Client: The target is a type II toxin-antitoxin system RelE/ParE family toxin: MISIRWSRKASKQLNKIQKADKKQILEAVDTLSGFPYVLNVKALSNHKYDYRLRVGRYRILFNHIEKIHILSIEEVKKRDDNTY

The starting nanobody is: QVQLVESGGGLVQAGGSLRLSCAASGFTSSLGLMAWFRRAPGKEREFVAYISGSGKYTEYTDSVKGRFTISRDHAKNTVSLQMNSLRPEDTAVYYCAKNQIIGLEILIYWGQGTRVTVSA

The two are predicted to dock like this:
């Protein structure tokens, strides 16, 4: 299993999210310990972050720091209602 | 004190079945991902299956899909792996793993493993 760290930015973003959505996000992020065997993960190209995990209306942006065997959660963003 | 104890390993003939069990104790929450990994002779430890805290998310490595089923019992804080249609290549030491989630911290704990031998 791979270790997961939360950036300060991502932590602040999560704290602004409703309790029910936060719970769903935290359970889905917990499954990233099984990376790369995780559904709803997409590799990003031409982006400052390596990957995106989809959780309902939210996107969890994270990097795989392979040298130290961690996933760093960098941002938690709500999807624009016009994107599906 | 946090502890994971695997059981149910043994010797079985190809085509047979085994059920592995892992009891978690000392965890502050019954939530957190639980998983099975295995290490075959001469190989590195590999992912087998996981199940999320609510049971909503499960995944399997390709070589065991359709043959292995992961499940958990929240009341007993246990995870099980039902292994059917066993093959000699399933021979390995099987390890239980569990996440403990404290706020945003995710701590990973490992069991000592249980040996499974599948004879031809």
């Amino acid at each position: 299993m791979i270790s997961i760290r939360w950036s300060r930015k991502a932590s602040k973003q999560l704290n602004k999210i409703q309790k029910a959505d936060k719970k769903q996000i935290l359970e889905a992020v917990d499954t990233l310990s099984g990376f790369p065997y995780v559904l709803n993960v997409k590799a990003l190209s031409n982006h400052k972050y390596d990957y995106r995990l989809r959780v309902g209306r939210y996107r969890i942006l994270f990097n795989h720091i392979e040298k130290i065997h961690i996933l760093s959660i960098e941002e938690v963003k709500k999807r624009d209602d016009n994107t599906y | 004190q946090v502890q994971l104890v695997e059981s149910g390993g043994g010797l079985v003939q190809a085509g047979g079945s085994l059920r592995l069990s892992c009891a978690a104790s000392g965890f502050t929450s019954s939530l957190g991902l639980m998983a099975w990994f295995r290490r075959a002779p001469g190989k590195e430890r590999e992912f087998v299956a996981y199940i999320s805290g609510s049971g909503k998310y499960t995944e399997y490595t390709d070589s065991v899909k359709g043959r292995f089923t992961i499940s958990r019992d929240h009341a007993k804080n246990t995870v099980s792996l039902q292994m059917n249609s066993l093959r000699p290549e399933d021979t390995a030491v099987y390890y239980c793993a569990k996440n403990q989630i404290i706020g945003l911290e995710i701590l990973i704990y490992w069991g000592q493993g249980t040996r499974v031998t599948v004879s031809a």

Consultant: However plausible, the structures and binding effects discussed here are computed, not measured.

Client: Numbering each chain sequentially, is the binder's leucine 33 to phenylalanine mutant predicted to be better, worse or tied?

Consultant: Far worse than the start, which remains our reference. Leu33 in CDR1 rests against target Thr31, and its backbone hydrogen-bonds to target Asp30. With phenylalanine, no reliable complex emerges, suggesting the ring is too bulky.

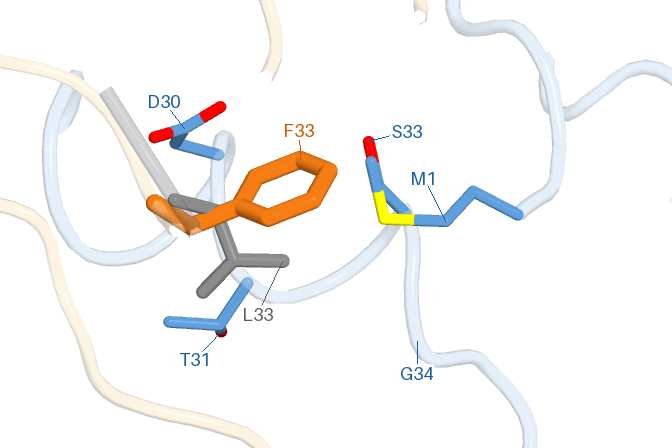
Leucine 33 (gray) to phenylalanine (orange), overlaid on the reference pose near target Asp30 and Thr31 (blue). Here and below, any dashes link polar atoms that lie close in one sampled model; the text follows the consensus of the predictions, so the two can differ.

Client: Is glycine 32 to asparagine expected to keep, gain or lose binding?

Consultant: Likely to lose binding. Gly32 in CDR1 only grazes target Asp30. Asparagine hydrogen-bonds to that residue, but binder Ile101 loses its contact there. Glycine's small size or flexibility may matter more than the added bond.

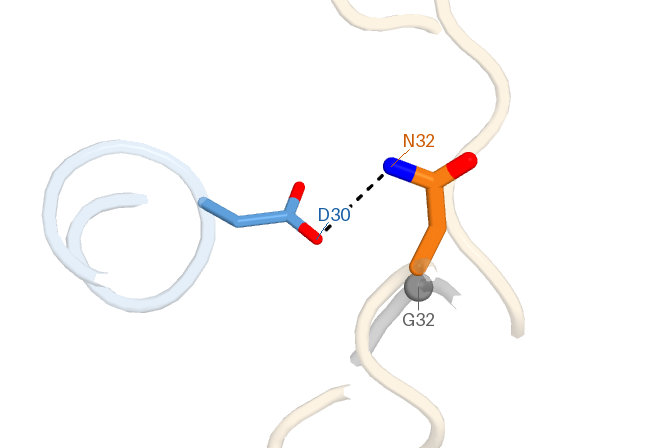
Glycine 32 to asparagine, beside target Asp30.

Client: Is isoleucine 108 to valine likely to strengthen binding?

Consultant: Yes, likely, and this becomes the reference. Ile108 in CDR3 touches target Met1, while valine touches both Met1 and Ile2. Binder Leu33 and Ala35 also reach that methionine, so removing a methyl group may let the target's N-terminus settle closer.

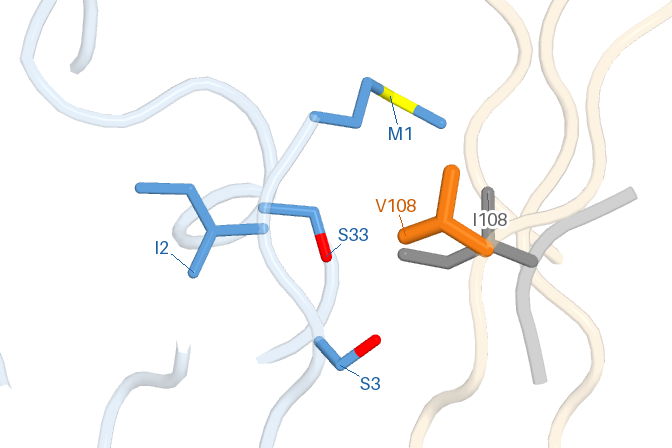
Isoleucine 108 to valine, with target Met1 and Ile2.

Client: Is glutamate 105 to isoleucine predicted to harm or help the complex?

Consultant: To harm it greatly. Glu105 in CDR3 lies against target Arg5 and forms a salt bridge with it. Isoleucine cannot pair with that positive charge and merely brushes target Ile4.

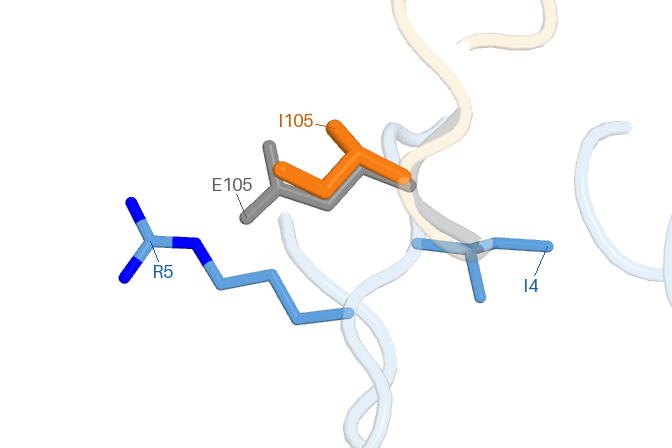
Glutamate 105 to isoleucine, with target Ile4 and Arg5.

Client: Would tyrosine 57 to asparagine be a gain or a loss for predicted binding?

Consultant: Neither, so the reference stays. Tyr57 in CDR2 covers Glu27, Ala28 and Thr31 on a target helix. Asparagine makes no lasting contact, and binder Ser52 and Ser54 lose hydrogen bonds to target Glu27. The contacts don't explain why this costs so little.

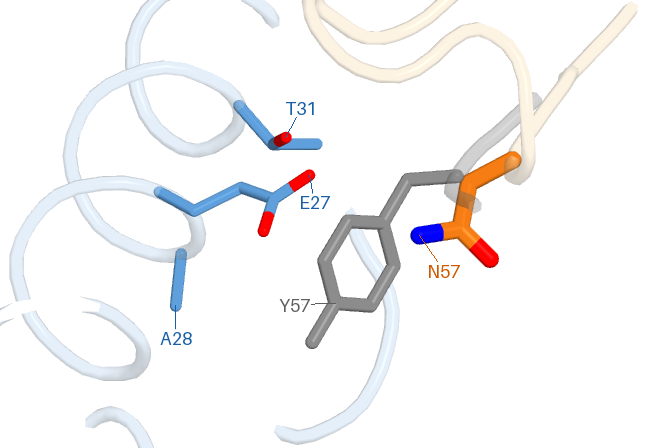
Tyrosine 57 to asparagine, with target Glu27, Ala28 and Thr31.

Client: Characterise the predicted outcome of leucine 33 to phenylalanine, now alongside Val108.

Consultant: Severely impaired binding again. Here Leu33 touches target Met1 as well as Thr31, and phenylalanine leaves the binder without a credible placement. Trimming position 108 apparently makes no room for the ring.

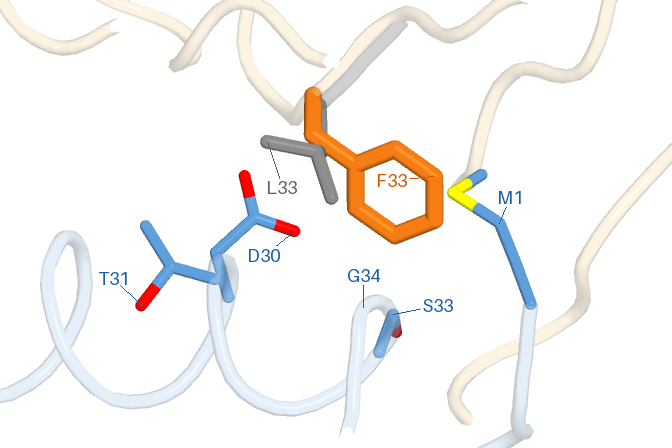
Leucine 33 to phenylalanine, overlaid on the reference pose near target Met1, Asp30 and Thr31.

Client: How does glutamate 105 to valine rank in the predictions: better, worse or tied?

Consultant: Worse. The salt bridge to target Arg5 disappears, leaving a glancing contact with target Ile4. Both hydrophobic replacements do poorly, which points to the charge, though the contacts don't show why valine costs less.

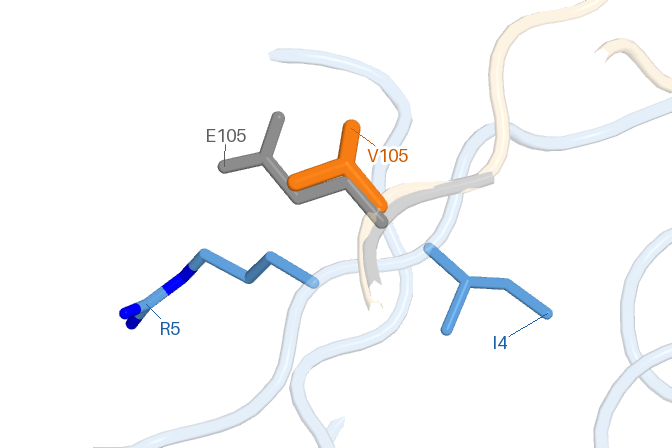
Glutamate 105 to valine, with target Ile4 and Arg5.

Client: Should I expect serine 52 to methionine to keep, gain or lose binding?

Consultant: Expect a large loss. Ser52 in CDR2 hydrogen-bonds to target Glu27, whereas the mutant has no dependable bound structure. Methionine lacks the hydroxyl and is probably too long to fit against the helix.

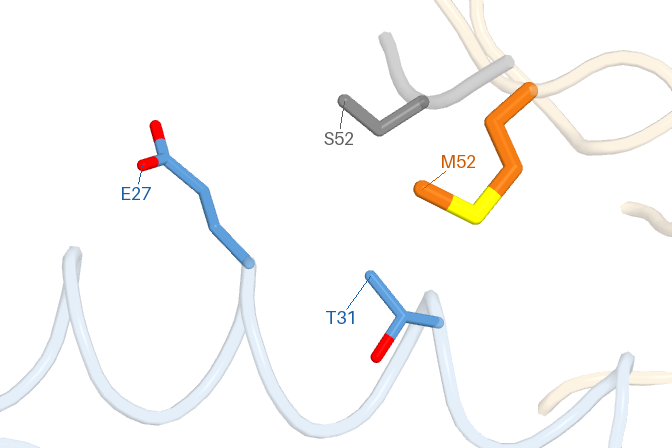
Serine 52 to methionine, with target Glu27 and Thr31.

Client: Is isoleucine 101 to arginine likely to strengthen binding?

Consultant: Yes, likely, and it joins Val108 in the reference. Ile101 in CDR3 hardly reaches target Asp30, while arginine lies against target Leu26. Binder Leu104 now pairs backbone to backbone with target Trp6, although binder Leu33 and Asn99 give up hydrogen bonds to target Asp30. No salt bridge appears for the arginine, so its reach may matter more than its charge.

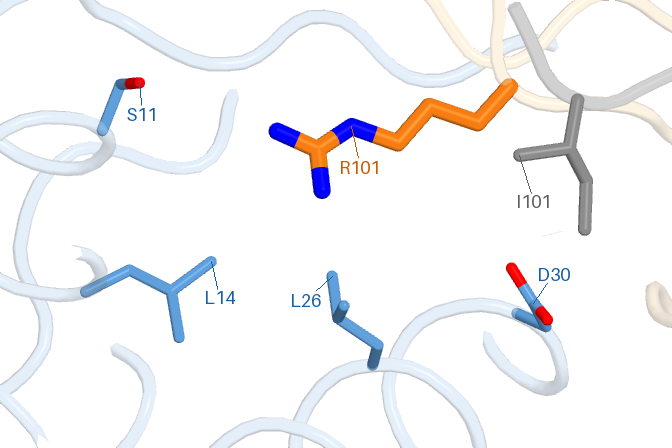
Isoleucine 101 to arginine, with target Leu26 and Asp30.

Client: Is tyrosine 50 to asparagine harmful or helpful to the modelled complex?

Consultant: Roughly neutral, so Tyr50 stays. This CDR2 ring leans on target Thr31 and Gly34, and the residue hydrogen-bonds to the backbone of target Tyr37. Asparagine keeps only the bond, and binder Ser52 lets go of target Glu27. New contacts from binder Tyr57 to target Leu39 and binder Glu59 to target Tyr37 may compensate.

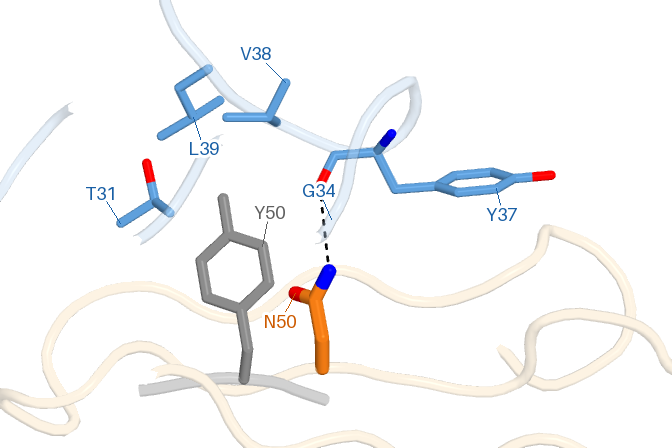
Tyrosine 50 to asparagine, with target Thr31, Gly34 and Tyr37.

Client: Would leucine 33 to isoleucine be a gain or a loss for binding?

Consultant: A predicted loss. Isoleucine retains leucine's contacts with target Met1, Asp30 and Thr31 and adds target Ser33, but binder Ser52 detaches from target Glu27. Branching nearer the backbone may shift the fit against the helix.

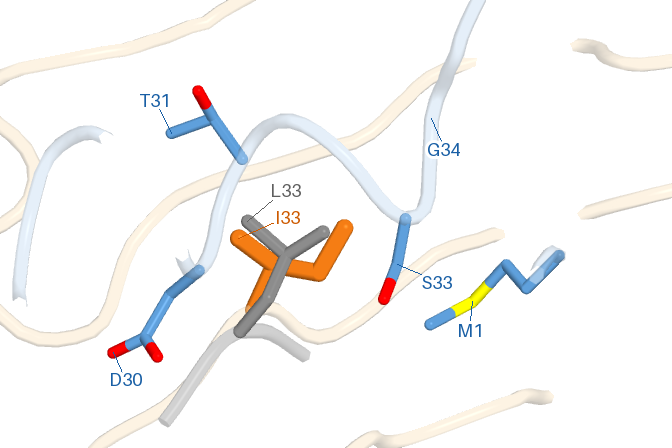
Leucine 33 to isoleucine, with target Met1, Asp30, Thr31 and Ser33.

Client: Characterise the computed outcome of glycine 32 to isoleucine.

Consultant: Greatly impaired binding. Glycine sits just within reach of target Asp30, and isoleucine yields no convincing complex. Together with the asparagine mutant, this suggests the loop has little tolerance for a sizeable side chain here.

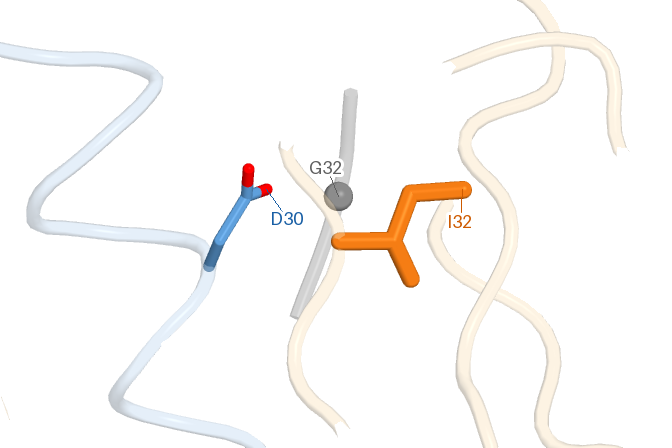
Glycine 32 to isoleucine, beside target Asp30.

Client: Give the prediction for valine 108 to serine: better, worse or tied?

Consultant: Far worse. Valine nestles against target Met1 and Ile2. Serine hydrogen-bonds to their backbones and still touches the methionine, but polar bonds seem a poor substitute for valine's hydrophobic surface.

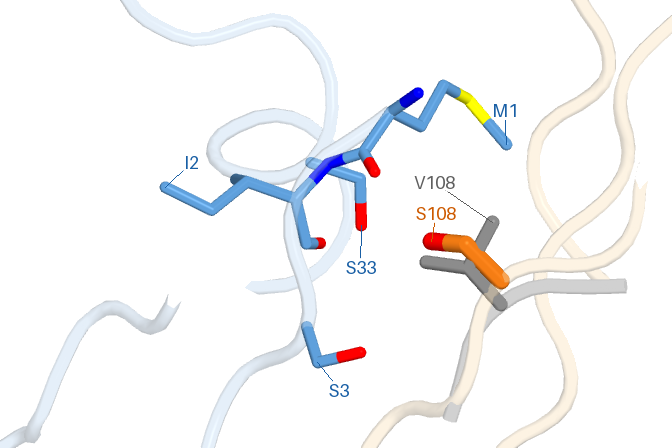
Valine 108 to serine, with target Met1 and Ile2.

Client: Is the reversal, valine 108 to isoleucine, expected to keep, gain or lose binding?

Consultant: Likely to lose a great deal. Isoleucine touches target Ser3 in addition to Met1 and Ile2, but binder Leu104 loses its backbone pairing with target Trp6, as it does in the serine mutant. Valine's size may be what keeps CDR3 aligned.

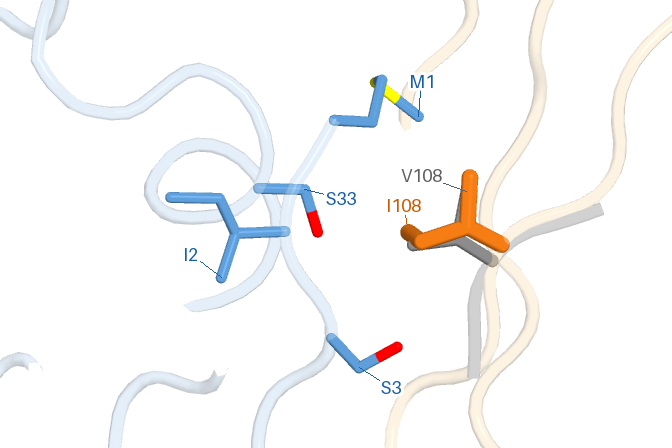
Valine 108 to isoleucine, with target Met1, Ile2 and Ser3.

Client: Is glycine 53 to serine likely to strengthen binding?

Consultant: Yes, likely, so Ser53 enters the reference. At this CDR2 position both residues hydrogen-bond to target Glu27 through their backbone, so the contacts don't explain the gain. Serine, being less flexible, might steady the loop.

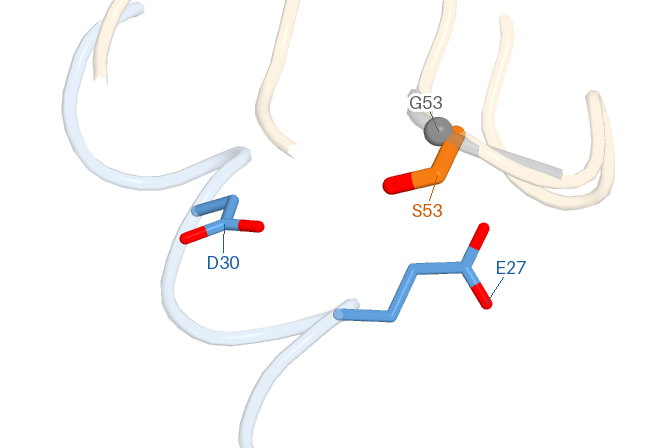
Glycine 53 to serine, with target Glu27 and Asp30.

Client: Is leucine 104 to glycine predicted to be harmful or helpful?

Consultant: Very harmful. Glycine preserves this CDR3 position's backbone bond with target Trp6 but removes the side chain lying against the tryptophan. That hydrophobic contact appears important, and glycine may also loosen the loop.

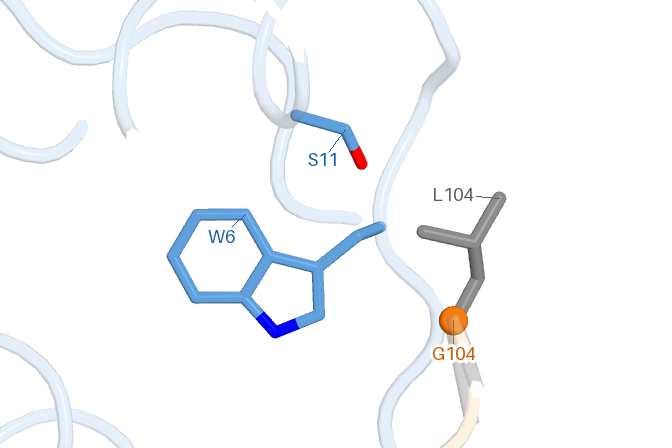
Leucine 104 to glycine, with target Trp6 and Ser11.

Client: Would serine 53 to threonine be a gain or a loss for modelled binding?

Consultant: Neither, so serine stays. Threonine keeps the backbone bond to target Glu27 and also presses against that residue, with no evident benefit from its extra methyl group.

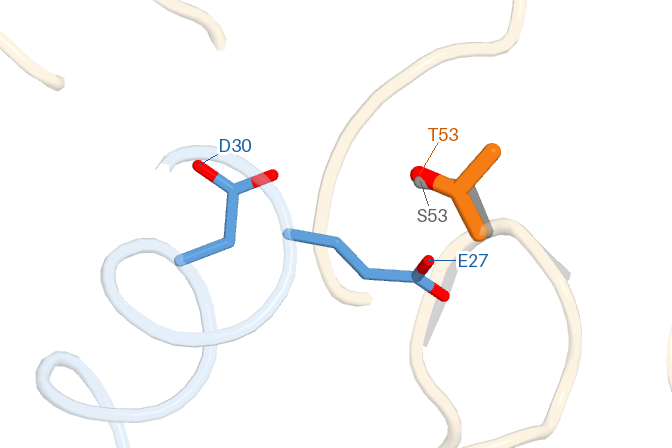
Serine 53 to threonine, with target Glu27 and Asp30.

Client: Which design ranks highest overall?

Consultant: The one combining three mutations: isoleucine 108 to valine, isoleucine 101 to arginine and glycine 53 to serine. It is predicted to be far better than the start, with a confidently modelled interface: QVQLVESGGGLVQAGGSLRLSCAASGFTSSLGLMAWFRRAPGKEREFVAYISSSGKYTEYTDSVKGRFTISRDHAKNTVSLQMNSLRPEDTAVYYCAKNQRIGLEILVYWGQGTRVTVSA

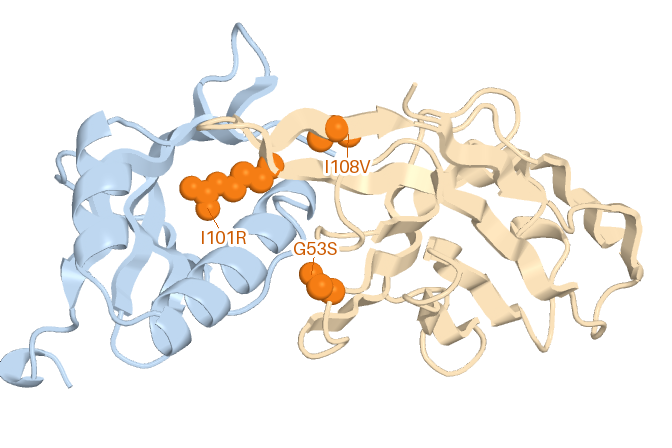
The final complex, with the target pale blue, the binder pale orange and the side chains that differ from the start as orange spheres.

Client: What does this target want from a binder?

Consultant: The predictions favor a close hydrophobic fit around target Met1, lined by binder Phe37, Ala97, Trp110 and Val108, with valine preferred over isoleucine or serine. Along the target's strand, they favor binder Leu104 against Trp6, Ile106 against Ile4 and an acidic Glu105 opposite Arg5.

On the target's helix, they favor binder Arg101 reaching Leu26, binder Leu33 against Asp30 and Thr31, and small hydroxyl-bearing residues at binder positions 52 to 54 around Glu27. Binder Tyr50 and Tyr57 each tolerate asparagine.

They argue against bulk at binder positions 32 and 52, phenylalanine or isoleucine at 33, and losing the side chain at 104 or the charge at 105. An added hydrogen bond or contact is no assurance of better predicted binding if the side chain does not suit its site.